# Fitting a nanobody to an S1 domain

The target is the S1 motif domain of polyribonucleotide nucleotidyltransferase from *Sphingopyxis alaskensis*: GKIYDGKVVNLVDFGAFVNFMGGKDGLVHVSEIRNERVEKVADVLSEGQDVKVKVLEIDPRGKVRLSMR

The starting binder is a nanobody of 124 residues: EVQLVESGGGLVQPGGSLTLSCAASGFTVDDNIMAWYRQAPGKKRELVAGILWDGLLQYMDSVKGRFTISRDNAKNSVYLQMNSLRAEDTAVYYCATTPDTRTGGYIRYGGPLWGQGTLVTVSS

The predicted pose of the binder on its target:
């Protein structure tokens, strides 16, 4: 996996939506934020934060799963 | 129009089981993030279980092994099977979705959309 620069656009209970590749959004599930357990997304991420992400999966409808691990 | 209608709540004894159902309209459940939340009186609404578009499951720790989220794409419905119920599970249970309203590869998140809820009471 290639690593992309991304920016956190929204935090939710199950993870964070991250914009990468100049307008493509994907989901970093809470289990993919850190190697250790993350209890609250807002404890470790903030909206507008620059992050590094890998693409895990793109489904046929274009929905993207990302990882920060 | 997006609607979520929960059903299946009721009064049950500790150790009992219930199946909650959520009928969705205006969107497809397999194209969205679907979740069950609950809210007990005087407490904040909390995530109970979720299912992503690709089938990844998430459960709060206190319900793991007792609750199962599932979906039926043909009926456009999501279910919560609740087993080994405890008094602490008493709450109004809400079906929720985080719809993807963008076309062309953008995902815009505007917050969860909620149903009206179904009451589960676990009492002797």
């Amino acid at each position: 996996g290639k690593i992309y620069d991304g920016k956190v656009v929204n935090l939710v209970d199950f993870g964070a939506f991250v914009n990468f590749m100049g307008g493509k959004d994907g989901l970093v599930h809470v289990s993919e934020i850190r190697n250790e357990r993350v209890e609250k997304v807002a404890d470790v991420l903030s909206e507008g934060q620059d992050v590094k992400v890998k693409v895990l999966e793109i489904d046929p409808r274009g929905k993207v799963r990302l990882s920060m691990r | 129009e997006v609607q979520l209608v929960e059903s299946g709540g009721g009064l049950v004894q500790p150790g009992g089981s219930l199946t909650l159902s959520c009928a969705a309209s205006g969107f497809t459940v397999d194209d969205n993030i679907m979740a069950w939340y609950r809210q007990a009186p005087g407490k904040k609404r909390e995530l109970v279980a979720g299912i992503l578009w690709d089938g990844l499951l998430q459960y709060m720790d206190s319900v793991k092994g007792r609750f199962t989220i599932s979906r039926d794409n043909a009926k456009n419905s999501v279910y919560l099977q609740m087993n080994s119920l405890r008094a602490e599970d008493t709450a109004v249970y809400y079906c929720a979705t985080t719809p993807d309203t963008r076309t062309g590869g953008y995902i815009r998140y505007g917050g969860p959309l909620w149903g009206q809820g179904t009451l589960v009471t676990v009492s002797s």

The site spans several strands and loops of the target. It offers hydrophobic side chains (Val12, Phe14, Phe17, Leu27), hydrogen-bond partners such as Asp25 and His29, and a charged stretch containing Glu57, Asp59, Arg61, Lys63 and Arg65.

Every structure and binding outcome described here is computed, not measured. Each candidate is built on and compared with the reference, the best design so far. Residues are numbered sequentially along each chain, not by an antibody scheme.

## CDR2, CDR3 and the target's strands

What happens when Gln58Thr in CDR2 joins Thr98Ile, Tyr106Gly and Ile107Val in CDR3? The candidate is a better predicted binder and becomes the reference. Thr58 keeps glutamine's contacts with target Phe14 and His29, while the more hydrophobic Ile98 reaches target Phe14 as well as Phe17. Gly106 gives up tyrosine's contact with target Gly23, and Val107 gains a backbone-to-backbone hydrogen bond with target Asp25. These gains may outweigh salt bridges lost from CDR1, but no single mutation can take the credit.

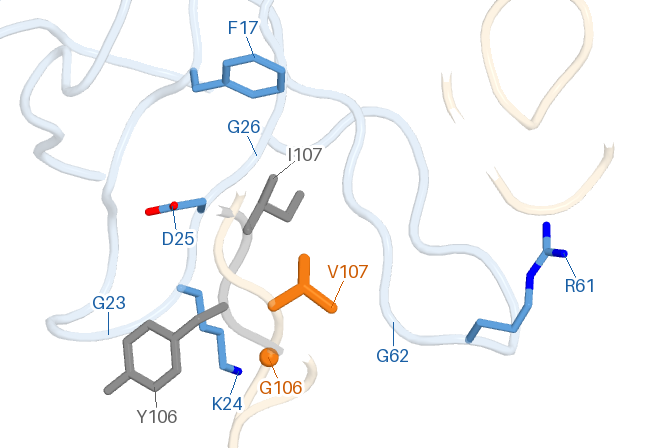
Ile107Val and Tyr106Gly near target Gly23, Lys24 and Asp25, with old side chains in gray, new ones in orange and target residues in blue. These views use one predicted model apiece and draw its polar contacts as dashes; a bond that most other predictions lack is treated as absent in the text.

Does Gly105Trp in CDR3 make a difference? It is predicted to be neutral and is not kept. Glycine only grazes target Lys24, and tryptophan finds no lasting partner. Binder Asp31 regains a salt bridge to target Lys63, but losses including Val107's backbone bond may offset it.

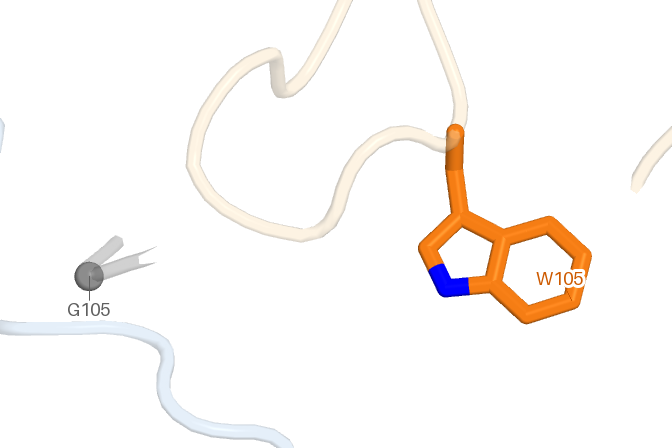
Gly105Trp, with the old binder laid onto the new pose and no target residue close enough to draw.

How about Leu52Met, Trp53Val and Leu56Tyr in CDR2, with Ile98Val in CDR3? Predicted binding is far weaker, and the binder cannot be placed reliably. In the reference, these positions cover target Phe14, Phe17, Leu27 and His29, with Trp53 also lying against Asp59, Lys63 and Arg65. Shrinking that broad ring to valine is one plausible cause.

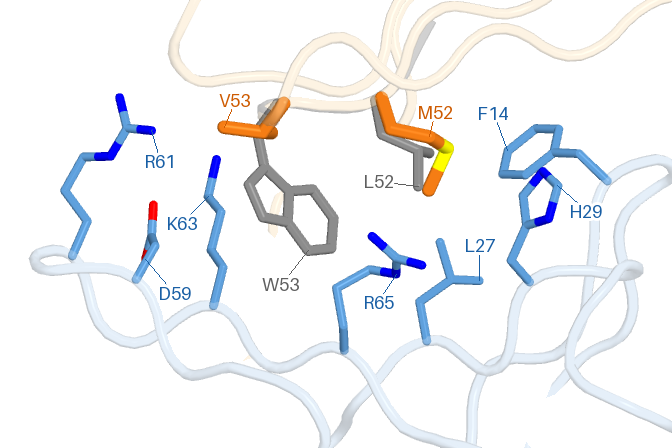
Leu52Met and Trp53Val laid onto the earlier pose, near target Phe14, Leu27, Lys63 and Arg65.

What does lengthening a CDR3 acid through Asp100Glu do? Predicted binding is about the same, so Asp100 stays. Either acid forms a salt bridge with target Lys63, and glutamate's extra packing against that lysine brings no evident benefit.

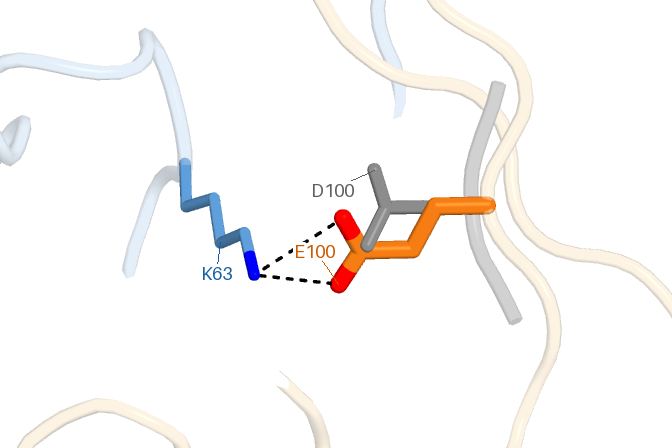
Asp100Glu beside target Lys63.

And Thr103Val, which trades a hydroxyl for a methyl in CDR3? This is a predicted gain, and it is carried forward. Threonine skims target Gly23, and valine skims both Gly23 and Lys24. Binder Arg108 newly rests against target Asp25, but these small changes do not clearly explain the gain.

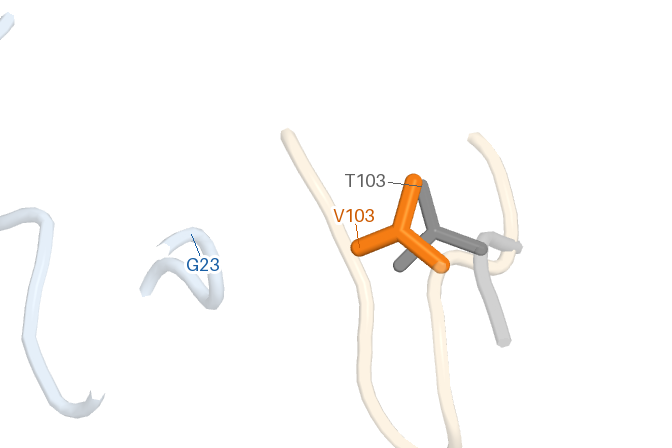
Thr103Val beside target Gly23.

How does the opposite swap, Val107Thr, fare further along the loop? The calculation disfavors it. Valine bonds to the backbone of target Asp25 and leans on Lys63, whereas threonine only brushes Asp25. Binder Tyr109 also loses its backbone hydrogen bond to Asp25, suggesting that valine helps hold this stretch against the target's strand.

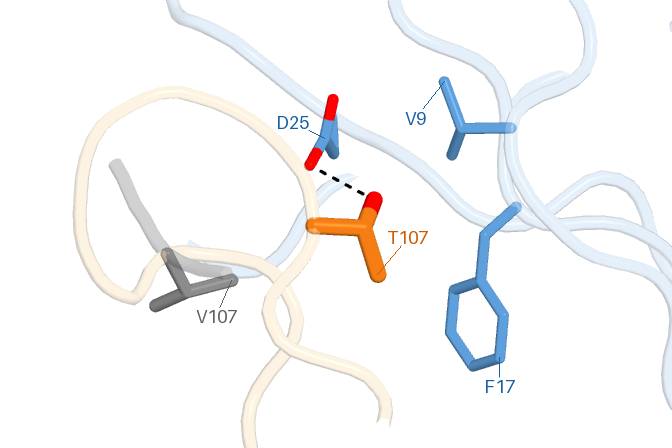
Val107Thr near target Phe17 and Asp25, with the old binder laid onto the new pose.

## Around the target's His29

What comes of pairing Asp30Arg in CDR1 with Leu56Gln in CDR2? The result is a poorer predicted binder. Arg30 loses aspartate's faint contact with target Arg61, perhaps through charge repulsion. Gln56 stays against target His29, as leucine does, and adds hydrogen bonds to His29, Ser31 and Arg65. Either mutation could be responsible, but extra hydrogen bonds evidently do not guarantee a gain.

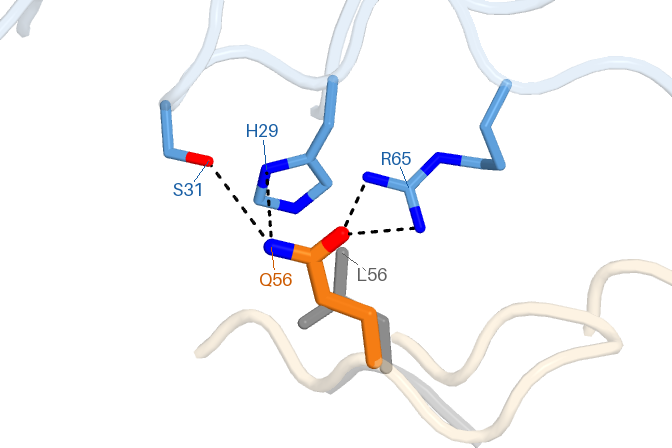
Leu56Gln with target His29, Ser31 and Arg65.

What about Thr58Leu alone in CDR2? The predicted loss is large. Leucine still meets target Phe14, but its side chain cannot replace threonine's hydrogen bond to His29. This position appears to need a polar group alongside its hydrophobic surface.

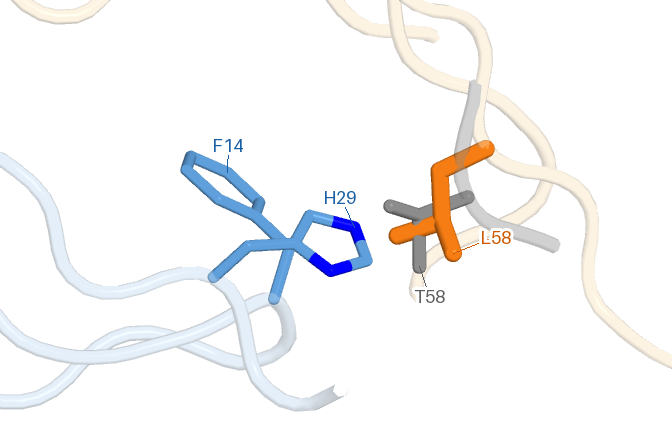
Thr58Leu with target Phe14 and His29.

## CDR3 at the edge of the site

How do the CDR3 mutations Gly104Arg and Pro112Phe fare together? Predicted binding is stronger, and both enter the reference. Arg104 has no stable partner, where glycine lightly touches target Lys24. Phe112 reaches target Val12, a hydrophobic contact that proline lacks, and binder Gly105 gains a backbone hydrogen bond to Lys24. The new ring is an appealing explanation, though it is never tested alone.

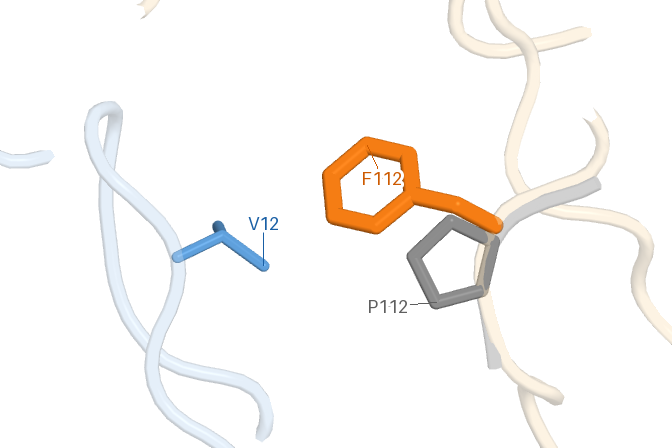
Pro112Phe beside target Val12.

## The charged stretch and the neighboring hydrophobic face

What follows from Trp53Phe and Asp54Arg in CDR2? The pair is predicted to be strongly deleterious. The smaller ring loses target Asp59, and position 54 trades its salt bridge with target Arg65 for one with Glu57. That relieves a like-charge pairing, but binder Leu52 also loses target Leu27, and Thr58 loses its bond to His29. The disturbance seems to spread along CDR2.

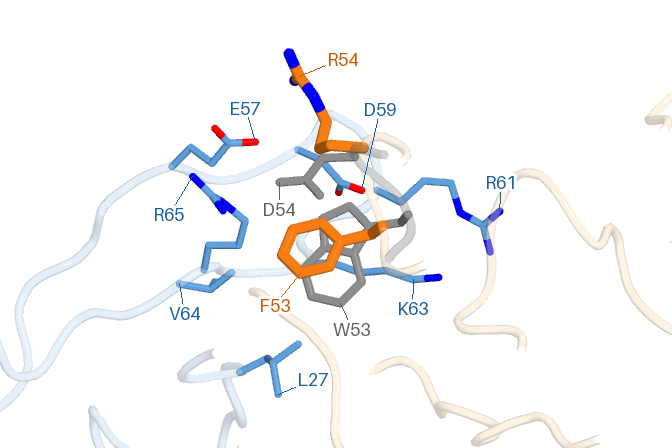
Trp53Phe and Asp54Arg near target Leu27, Glu57, Asp59 and Arg65.

Where does combining Asp54Leu, Thr58Ser, Ile98Leu and Gly106Asn lead? It gives a far poorer predicted binder with a shifted pose. Leu54 spreads over the charged stretch but cannot form the salt bridge to target Arg65. Ser58 keeps target His29 and loses Phe14, Leu98 retains Phe17, and Asn106 loses glycine's slight contacts. Binder Asp31 also loses its backbone bond to target Lys63, so several causes are possible.

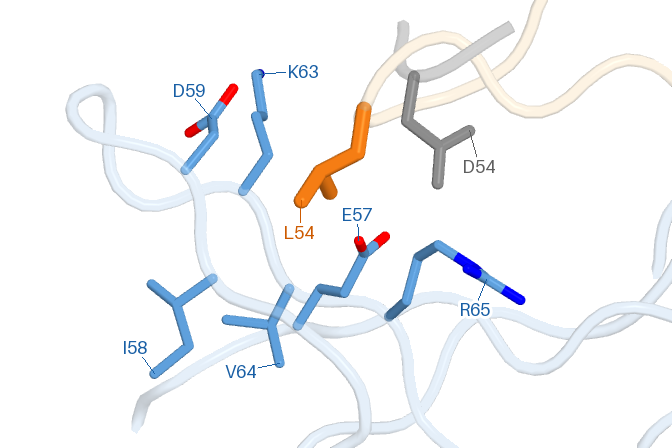
Asp54Leu near target Glu57, Asp59, Lys63 and Arg65.

What if Trp53Tyr accompanies Ile98Trp, Arg104Glu and Arg108His in CDR3? The calculation strongly disfavors this candidate and finds no dependable arrangement. The mutations alter Trp53's broad footprint, Ile98's contact with target Phe17 and Arg108's contacts with target Gly23 and Asp25. Tryptophan may be too bulky at position 98, but that is conjecture.

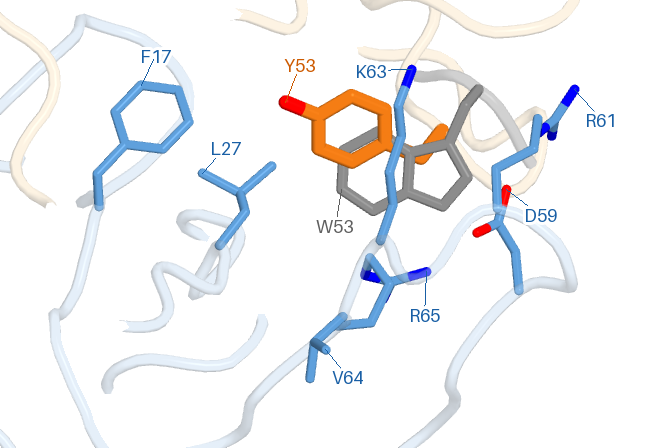
Trp53Tyr laid onto the earlier pose, near target Leu27, Asp59, Lys63 and Arg65.

How does Val107Thr behave now that the reference carries Arg104 and Phe112? Predicted binding is again weaker. Valine's contacts with target Asp25 and Lys63 disappear, as do the backbone hydrogen bonds of binder Gly105 and Tyr109. This supports the idea that valine positions its neighbors.

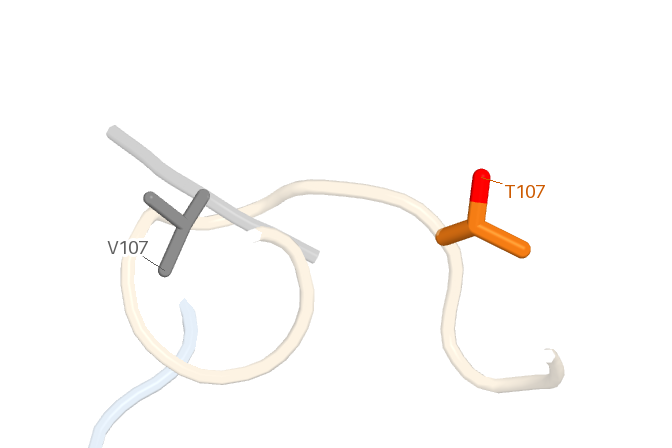
Val107Thr, with the old binder laid onto the new pose and no target residue near enough to show.

What is the effect of Thr58Ser with Asp100Glu, Arg104Gly and Gly110Thr in CDR3? Together they bring a large predicted loss. Serine keeps the bond to target His29 but, lacking threonine's methyl, loses Phe14. Glu100 preserves the salt bridge to target Lys63, and positions 104 and 110 have no lasting contacts before or after. Binder Gly105 also loses its backbone bond and Arg102 approaches the like-charged target Arg61, so serine may be only part of the cause.

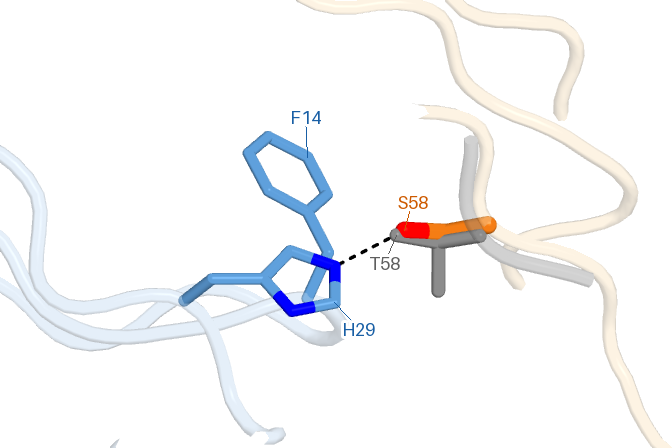
Thr58Ser with target Phe14 and His29.

How does an aromatic set, Leu52Tyr, Trp53Phe, Ile98Tyr and Val107Tyr, compare? Predicted binding is much weaker, with no trustworthy placement. In the reference, Leu52 meets target Phe14 and Leu27, Ile98 meets Phe17, and Val107 lies along Asp25. Tyrosines may crowd these spots, while phenylalanine offers less surface than Trp53.

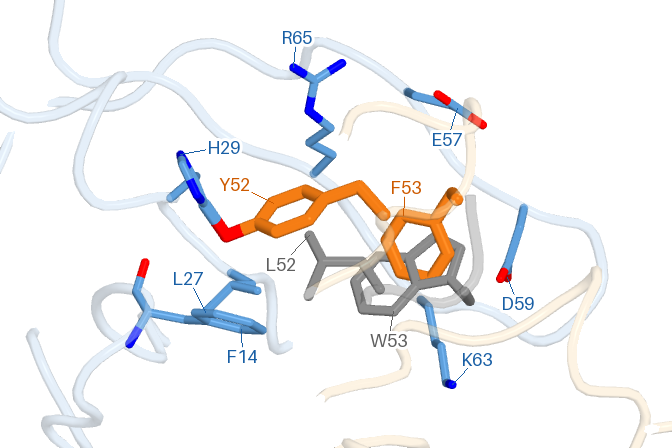
Trp53Phe and Leu52Tyr near target Phe14, Leu27, His29 and Arg65.

What happens with Thr58Ala in CDR2 and Tyr109Gly in CDR3? This pair is strongly disfavored by the calculation, and the binding geometry is uncertain. Alanine lacks the hydroxyl for bonding to target His29, and glycine removes a ring that rests on target Phe17 and Asp25. Both losses may matter.

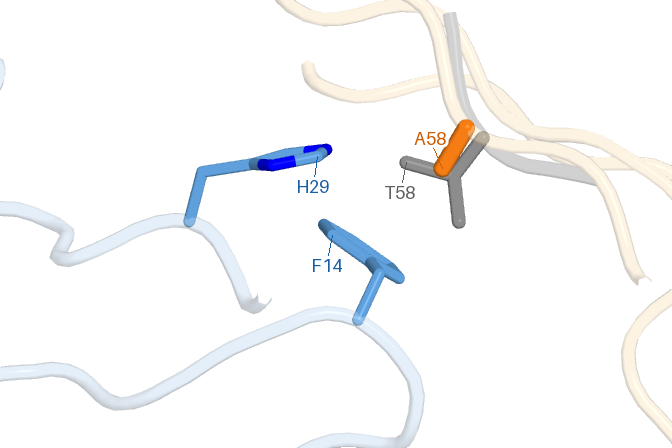
Thr58Ala near target Phe14 and His29.

Does Asp54Glu, a longer acid in CDR2, change anything? It makes a far poorer predicted binder. Glutamate remains near the negative target Glu57 but loses the salt bridge to Arg65, and binder Gly105 loses its bond to target Lys24. Side-chain length appears to matter much more here than at position 100.

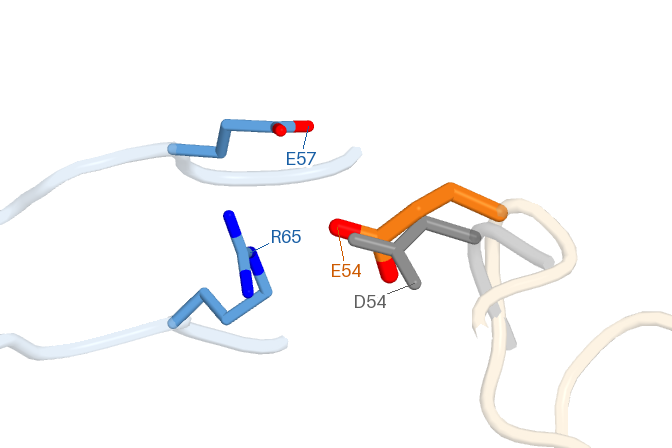
Asp54Glu with target Glu57 and Arg65.

## The whole interface

The best design carries Gln58Thr, Thr98Ile, Thr103Val, Gly104Arg, Tyr106Gly, Ile107Val and Pro112Phe. It is a far better predicted binder than the start, with a confidently modelled interface.

Its sequence is: EVQLVESGGGLVQPGGSLTLSCAASGFTVDDNIMAWYRQAPGKKRELVAGILWDGLLTYMDSVKGRFTISRDNAKNSVYLQMNSLRAEDTAVYYCATIPDTRVRGGVRYGGFLWGQGTLVTVSS

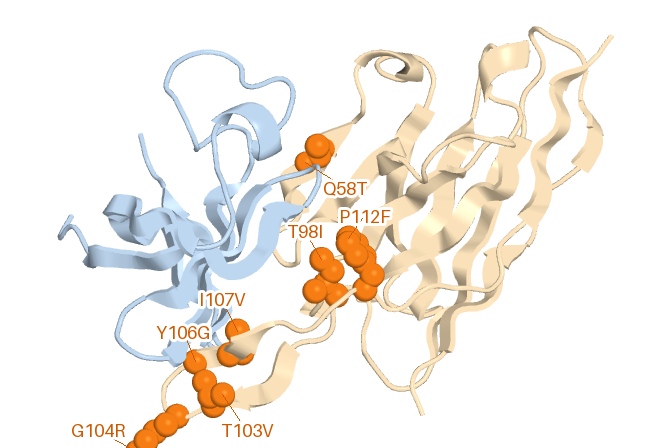
The final complex, with the target in pale blue, the binder in pale orange and side chains that differ from the start as orange spheres.

The predictions favor a closely fitted CDR2. The clearest preferences are binder Asp54, a short acid that pairs with target Arg65, and Thr58, which both touches target Phe14 and hydrogen-bonds to His29. Binder Leu52, Trp53, Ile98 and Tyr109 cover the hydrophobic face. Medium aliphatic side chains seem to suit 52 and 98, and large rings 53 and 109, although that evidence comes from combined mutations.

In CDR3, the calculation favors valine over threonine at 103 and 107, with Val107 apparently supporting backbone bonds to target Asp25. Either acid at 100 serves target Lys63, and Phe112 may help by extending the interface to target Val12.

The changes to avoid, on these predictions, are those that break the bonds to target Arg65, His29 or Asp25, or that resize several central hydrophobic residues at once. Even a swap that preserves charge or shape can be costly on this surface.